# A nanobody against the copper chaperone CopZ

The target was the copper chaperone CopZ from Veillonella.

Target sequence: MCKDCGCGEDNGVVTKVFTVPGMMCSNCKETVEDASLGLPGVLSAEVDLPEKTATVSFDPAKVSVETITTAIEKTGFEVASVADGVHKHSHGLMGTLKRLFK

Starting nanobody, numbered sequentially along the chain: QVQLVESGGGLVRPGGSLRLSCAASGSSIDSYRMGWYRQAPGKQRELVARINSYGFTIYADSVKGRFTISRDNAKNAVYLQMNSLKPEDTAVYYCNAAGAGYYSPEYWGQGTQVTVSS

The two are predicted to dock like this:
Amino acid sequence: MCKDCGCGEDNGVVTKVFTVPGMMCSNCKETVEDASLGLPGVLSAEVDLPEKTATVSFDPAKVSVETITTAIEKTGFEVASVADGVHKHSHGLMGTLKRLFK
Amino acid sequence: QVQLVESGGGLVRPGGSLRLSCAASGSSIDSYRMGWYRQAPGKQRELVARINSYGFTIYADSVKGRFTISRDNAKNAVYLQMNSLKPEDTAVYYCNAAGAGYYSPEYWGQGTQVTVSS
């Protein structure tokens, strides 16, 4: 379904990017993904370890940013910020340039 | 290890303001998620606001736009500015400190009474 890509509220699905700076390893990735996916209403959760982000798509009628944040923090990792996920690509150019120069 | 003492509660008229303070001692709050919870008679304790070590804040829907949580790690203190108070805000307010993680310790203050009444 197109809505799996976080296309926004047309299908009732919201995508948010949670910045979780403490994630360091693949076990951290799985732990945060599993904690998010265990919540009713979460449709997908994908951690990007280099960026320290968890991109979560969910049904806002069933689960909230507050609930997802709480679940992530119970794994031992604090959430530093939350941003809209669908449009990250249009604003991520600066991050891509930094990686190229490393 | 962390002791929390709330202050600033009292009686206020509807529409008024109060500022709650939570003084922490024993250990630094720098790495803790700090929060304010409240409990009215006959009701369960509910989250009012919390602020983590990065400064990320979460508010209950019922207080958004009226209450502001802040922290001052240099003073080892957390504050709750409460504006536009309503009778429904009447409760005992508790300061909370929690570490991240499944086994993390959690600490509570004794609470301070806030009463919003004519």

All structures and binding outcomes here were computed, with no experimental measurement behind them.

## CDR2 and the neighbouring CDR1

The first mutant was Y54H/F56W/Y59F. In the binder's CDR2, Y54 rested against target P21, E78 and A80, F56 lay along the target strand from A80 to V82, and Y59 grazed target E66. Together, the mutations were predicted to disfavor binding strongly. No reliable pose emerged, so there were no new contacts to read. Reshaping two neighbouring rings may have spoiled the fit, but no single mutation could be blamed. The starting sequence remained the working design.

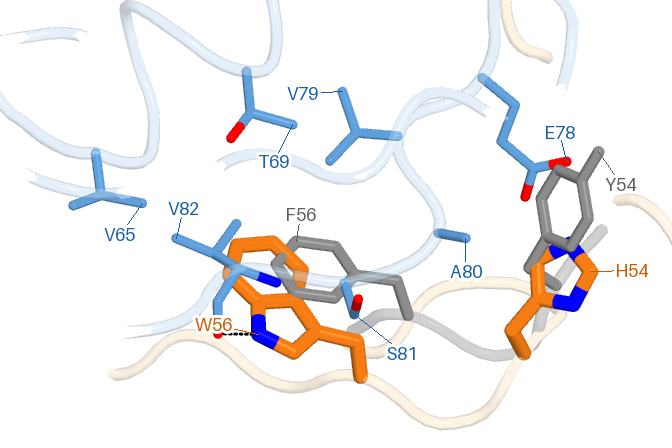
F56W and Y54H beside target T69 and E78 to V82, with old side chains in gray, new ones in orange and target residues in blue. Here and below, any dashes link polar atoms that lie close in one sampled model; some don't hold up in repeat predictions, and the text doesn't count them.

Y32Q changed a CDR1 tyrosine that had no lasting contact with CopZ. Predicted affinity was roughly maintained relative to the working design. The glutamine made no lasting contact either, which probably explained the indifference, and it was not kept.

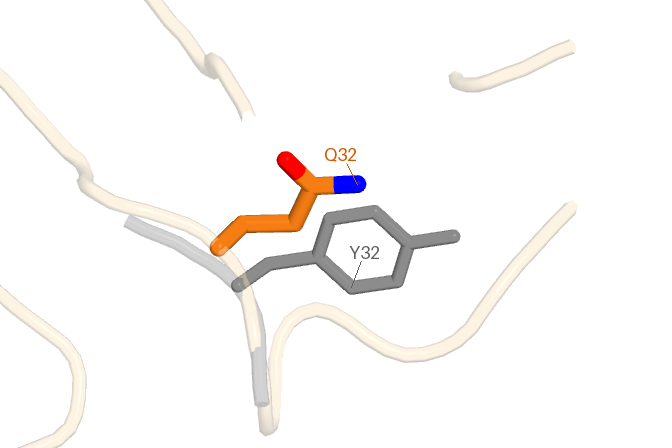
Y32Q, with no target residue near enough to draw.

R50H/S53R/I58K altered three CDR2 residues. Binder R50 hydrogen-bonded to target T70, S53 hydrogen-bonded to target E78, and I58 sat against E66 and T69 on the target helix. This mutant's modelled engagement with the target faded sharply, and it was dropped. It could not be placed with confidence. Positive charges near the target's glutamates might look attractive, but they apparently did not make up for the interactions disturbed.

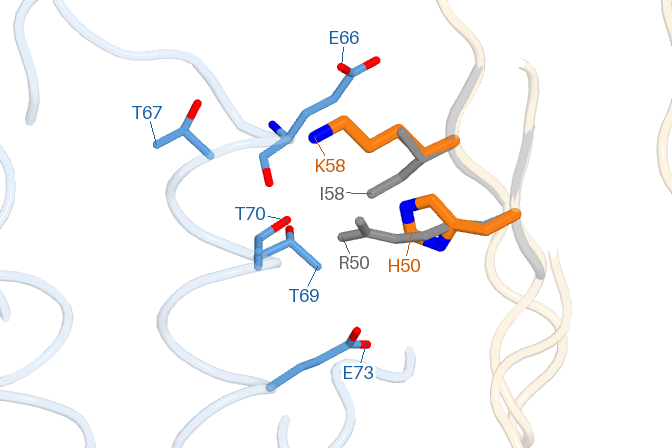
I58K and R50H overlaid on the working design's pose, near target E66, T69, T70 and E73.

M34R replaced a CDR1 methionine that did not consistently touch the target. Were it adopted, CopZ would be expected to be held about equally tightly. The arginine found no steady partner on the target either, and the methionine stayed.

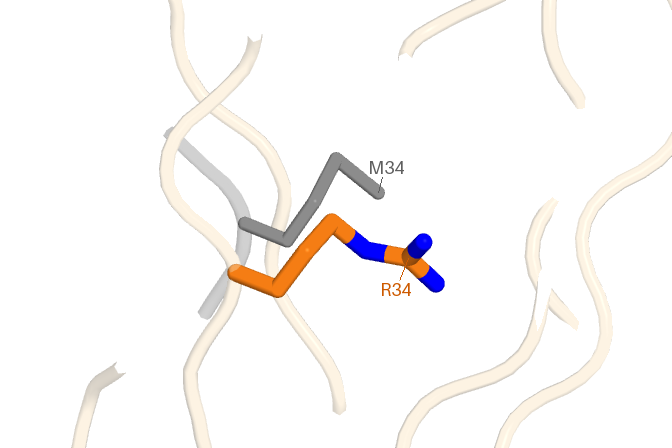
M34R, with no target residue within drawing range.

S53R was then tried alone, at the serine that hydrogen-bonded to target E78 through both backbone and side chain. The computed call on binding was unfavorable, and the mutation was set aside. No trustworthy pose was found. Arginine can pair with glutamate, but its long side chain probably could not reproduce the close geometry of the serine hydroxyl.

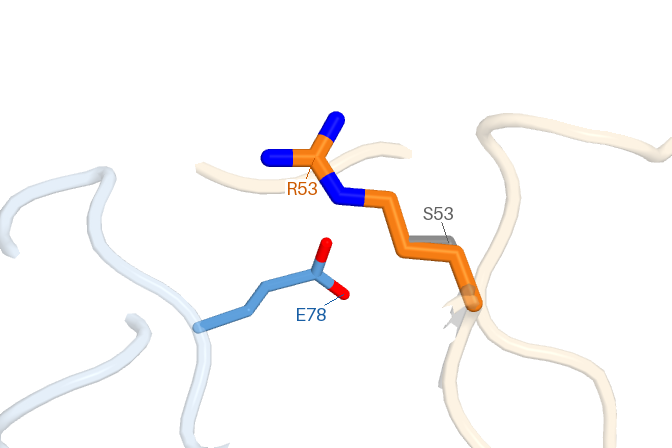
S53R beside target E78.

In N52V/I58N, the binder's original asparagine hydrogen-bonded to target E73 and the backbone of V79 while touching E78, and its isoleucine leaned on target E66 and T69. With this pair, the predicted hold loosened greatly, so the working design stood. The binding mode was uncertain. Valine cannot make side-chain hydrogen bonds, and asparagine offers less nonpolar surface than isoleucine, so either change could have been costly.

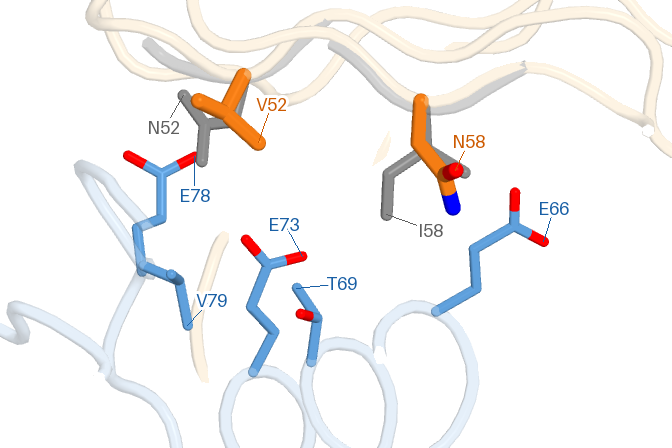
N52V and I58N overlaid on the working design's pose, with target E66, T69, E73, E78 and V79.

## CDR3 and the helix around target E73

S53N/Y59N/G101W spanned two loops. Binder S53 bonded to target E78, Y59 brushed target E66, and G101 in CDR3 made a backbone-to-backbone hydrogen bond with target E73. The combination was predicted to disfavor binding heavily and was discarded. It gave no dependable pose. Disturbed bonding to E78 and crowding by the tryptophan were both plausible, but could not be separated.

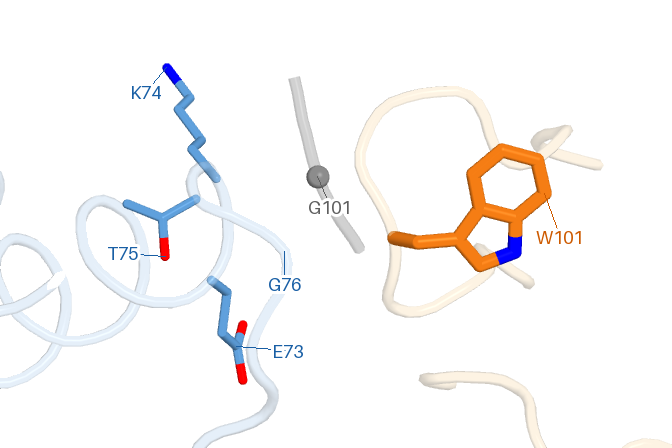
G101W beside target E73, K74, T75 and G76.

R33F/G101I/Y103S changed binder R33, which formed a salt bridge with target E73, along with G101, bonded to that glutamate's backbone, and Y103, which had no stable contact. Predicted affinity increased, and this mutant became the working design.

The new F33 lay against target E73 and E78, and I101 against E73 and K74, while S103 stayed out of contact. Binder Y102 gained contact with target K74, and A100 lost its contact with target G76. Glutamate and lysine carry nonpolar methylene groups beneath their charged tips, and covering these may have been worth more than the old salt bridge. In this design binder R50 also paired with E73, perhaps satisfying its charge. The credit belonged to the three mutations as a set.

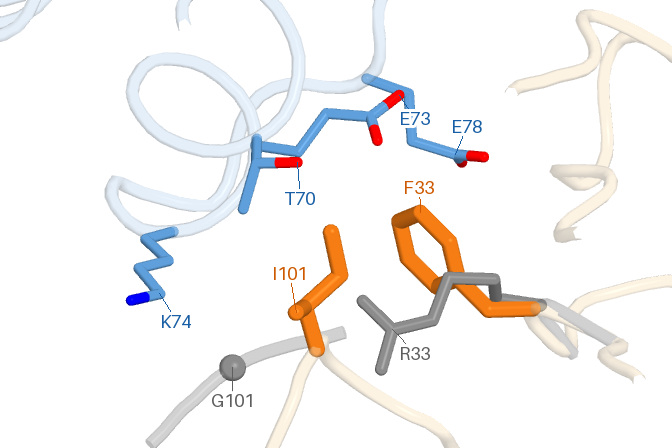
G101I and R33F with target T70, E73, K74 and E78, the previous binder overlaid on the mutant's pose.

R50Q/I101F/Y102H involved the same helix. Binder R50 bonded to target T70 and paired with E73, I101 touched E73 and K74, and Y102 rested on K74. Modelled engagement fell away steeply, and the mutant was not retained. With no secure pose, the cause stayed open: removing the arginine's charge or changing the shapes against K74 could each have contributed.

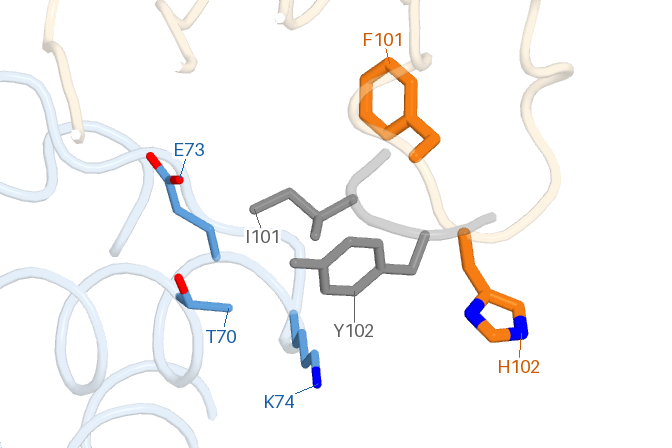
I101F and Y102H overlaid on the working design's pose, near target T70, E73 and K74.

## The target strand and the loop at E78

S53Y/F56W enlarged two CDR2 residues. The serine still bonded to target E78, and the phenylalanine now covered target T69 and V79 through V82. Were these mutations adopted, the target would be expected to be held much more weakly, and they were left behind. No convincing pose was obtained. Both sites may have had limited room, although tryptophan at 56 was never tested alone.

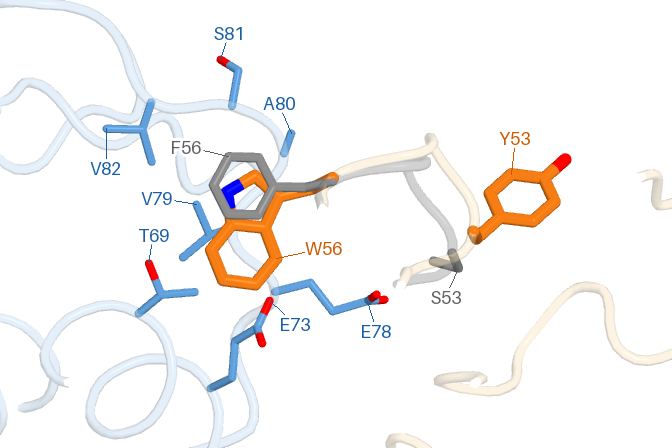
F56W and S53Y overlaid on the working design's pose, with target T69, E73 and E78 to V82.

F56Y/T57A added a hydroxyl to the ring covering that patch and trimmed an adjacent threonine that had no regular target contact. The computed verdict on binding was favorable, and both mutations entered the working design. Binder Y56 touched the same target residues as the phenylalanine had, and A57 made no steady contact. The patch seemed to suit a six-membered aromatic ring, but the contacts did not explain the gain or show which mutation supplied it.

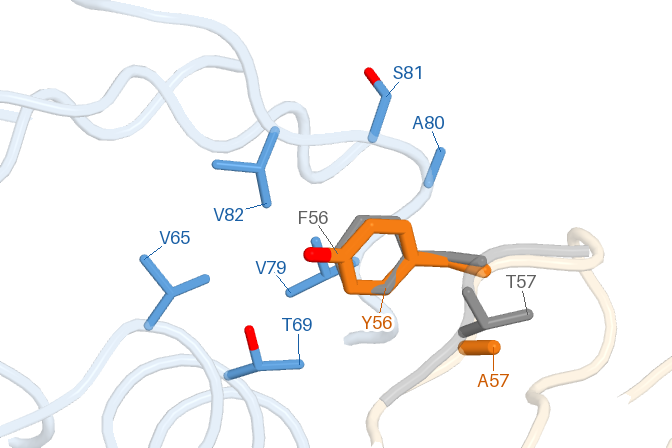
F56Y and T57A near target V65, T69 and V79 to V82.

F33R/Y102D restored the original arginine where binder F33 lay on target E73 and E78, and put aspartate where Y102 met target K74. The predicted hold loosened markedly, and neither change was kept. The complex could not be modelled with confidence. Both new charges complemented their target neighbours on paper, which suggested that aromatic packing mattered more here than charge matching.

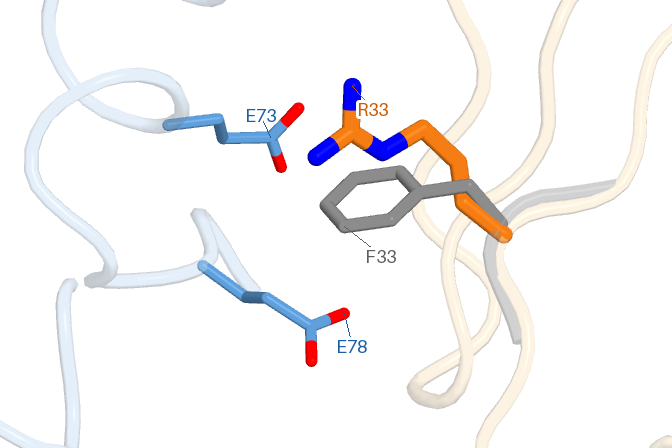
F33R overlaid on the working design's pose, beside target E73 and E78.

F33P/S104E replaced the same ring against target E73 and E78, along with a CDR3 serine that had no persistent contact. The pair was predicted to disfavor binding strongly and was rejected. Binder P33 only grazed E78, E104 found no steady partner, and I101 lost its contacts with target E73 and K74. The disturbance thus appeared to spread beyond the mutated sites.

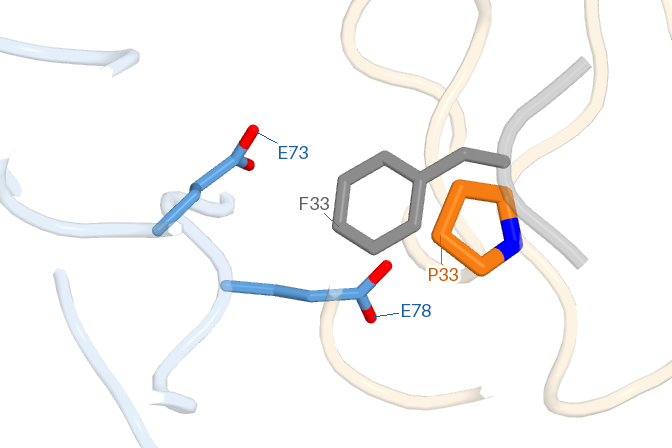
F33P, from the F33P/S104E mutant, with target E73 and E78.

Y56D changed only the binder tyrosine lying across target T69 and V79 to V82. Predicted affinity decreased greatly relative to the working design, which kept its tyrosine. There was no reliable pose, but a short, charged side chain would probably cover little of this uncharged patch and be costly to remove from water.

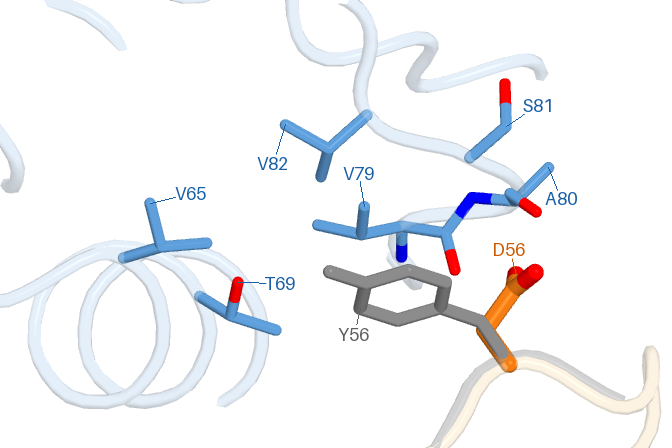
Y56D overlaid on the working design's pose, near target V65, T69 and V79 to V82.

F33H/Y54H exchanged two binder rings that touched target E78, with F33 also meeting E73 and Y54 also meeting P21 and A80. Modelled engagement faded badly, and the mutant was passed over. Its placement was uncertain. Histidine is smaller and more polar than either residue, so aromatic character alone was apparently insufficient at one or both sites.

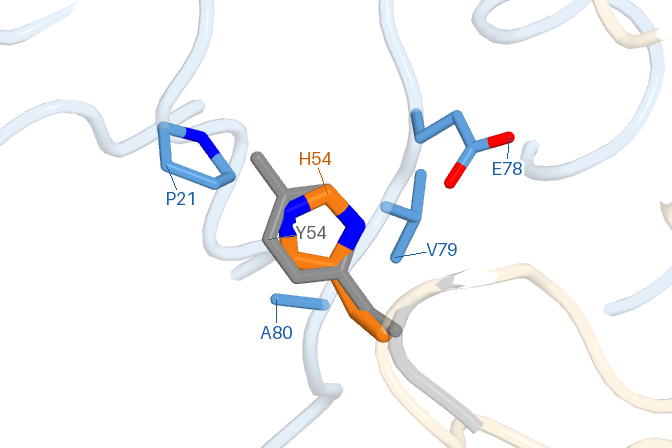
Y54H beside target P21, E78, V79 and A80.

S53A/Y54T/Y59F removed the binder hydroxyl bonded to target E78, the ring against target P21, E78 and A80, and the hydroxyl of the tyrosine skimming target E66. If adopted, it was predicted to hold CopZ far more weakly, so the working design was unchanged. The binder took up a different pose, in which A53 and F59 had no steady contacts, while T54 touched target T75 and hydrogen-bonded to its backbone. The shift suggested that the original residues, most plausibly S53 and Y54, helped position CDR2.

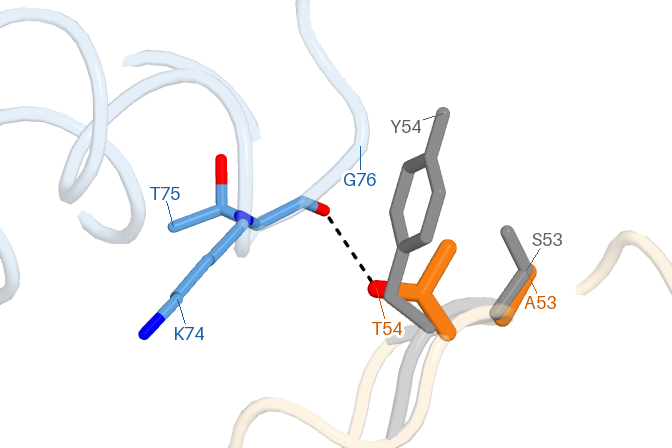
Y54T and S53A with target K74, T75 and G76, the working design overlaid on the mutant's pose.

## CDR1 and CDR3

F33P was also made alone, replacing the ring that rested on target E73 and E78. The computed call was strongly unfavorable, and phenylalanine stayed. Proline again made only glancing contact with E78, so this mutation sufficed for a large predicted loss without S104E. Lost packing was the likely reason, possibly compounded by proline's constraint on the backbone.

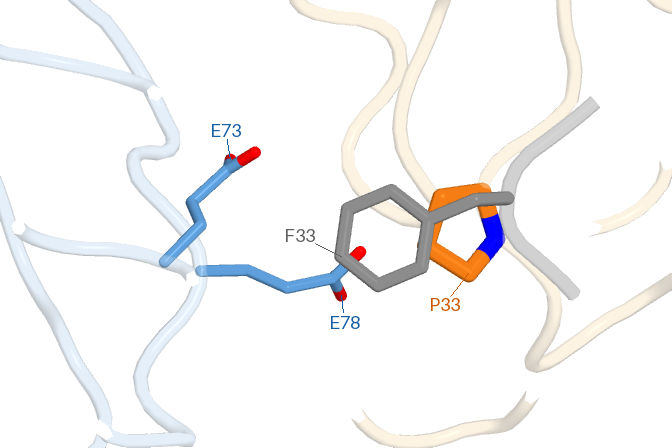
F33P alone, beside target E73 and E78.

A100G removed the methyl group of a CDR3 alanine that no longer had a stable contact with CopZ. With it, the predicted hold tightened, and the mutation was carried forward. Glycine made no steady contact either, so the contacts did not explain the gain. Extra backbone freedom may have helped binder I101 and Y102 settle against the helix, but that was conjecture.

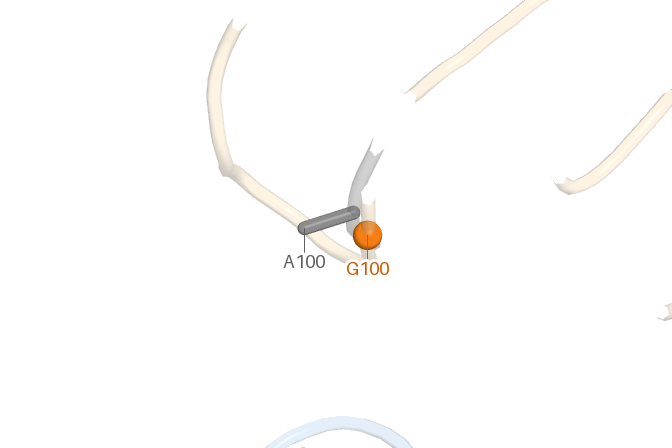
A100G, with no target residue close enough to show.

## The whole interface

The best design carried R33F/F56Y/T57A/A100G/G101I/Y103S. It was predicted to bind far better than the starting nanobody, with moderate confidence in the modelled interface.

Final sequence: QVQLVESGGGLVRPGGSLRLSCAASGSSIDSYFMGWYRQAPGKQRELVARINSYGYAIYADSVKGRFTISRDNAKNAVYLQMNSLKPEDTAVYYCNAAGGIYSSPEYWGQGTQVTVSS

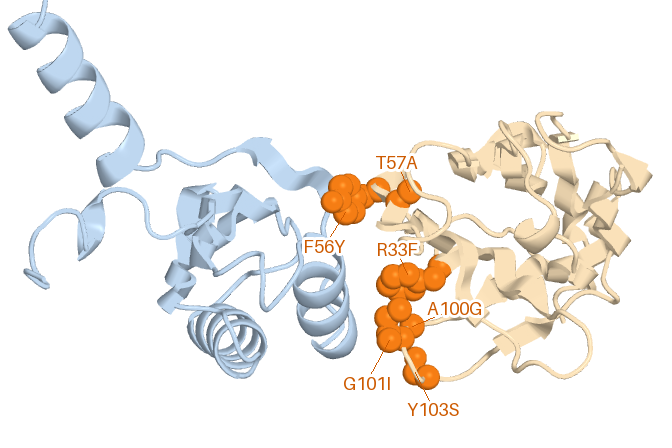
The final complex, with CopZ in pale blue, the binder in pale orange and side chains that differ from the start as orange spheres.

The predictions favored a binder with a polar CDR2 centre surrounded by aromatic and aliphatic packing. At that centre, binder R50 bonded to target T70 and E73, N52 bridged target E73 and the V79 backbone, and the small S53 held target E78. Framework K64 added a salt bridge to target E66.

Around these, the favored design had phenylalanine at 33 against target E73 and E78, tyrosine at 54 against P21, E78 and A80, and tyrosine at 56 across T69 and V79 to V82. Binder I58, I101 and Y102 supplied nonpolar surface along the target helix, and glycine was preferred to alanine at 100.

Single mutations argued against proline at 33, arginine at 53 and aspartate at 56. Combined mutants cautioned, less specifically, against replacing R50, N52, Y54, I58 or Y102, and against tryptophan at 56 or aromatic rings at 101. Although this face of CopZ carried several charges, the predictions favored close packing and preserved hydrogen bonds over simply placing an opposite charge beside each one.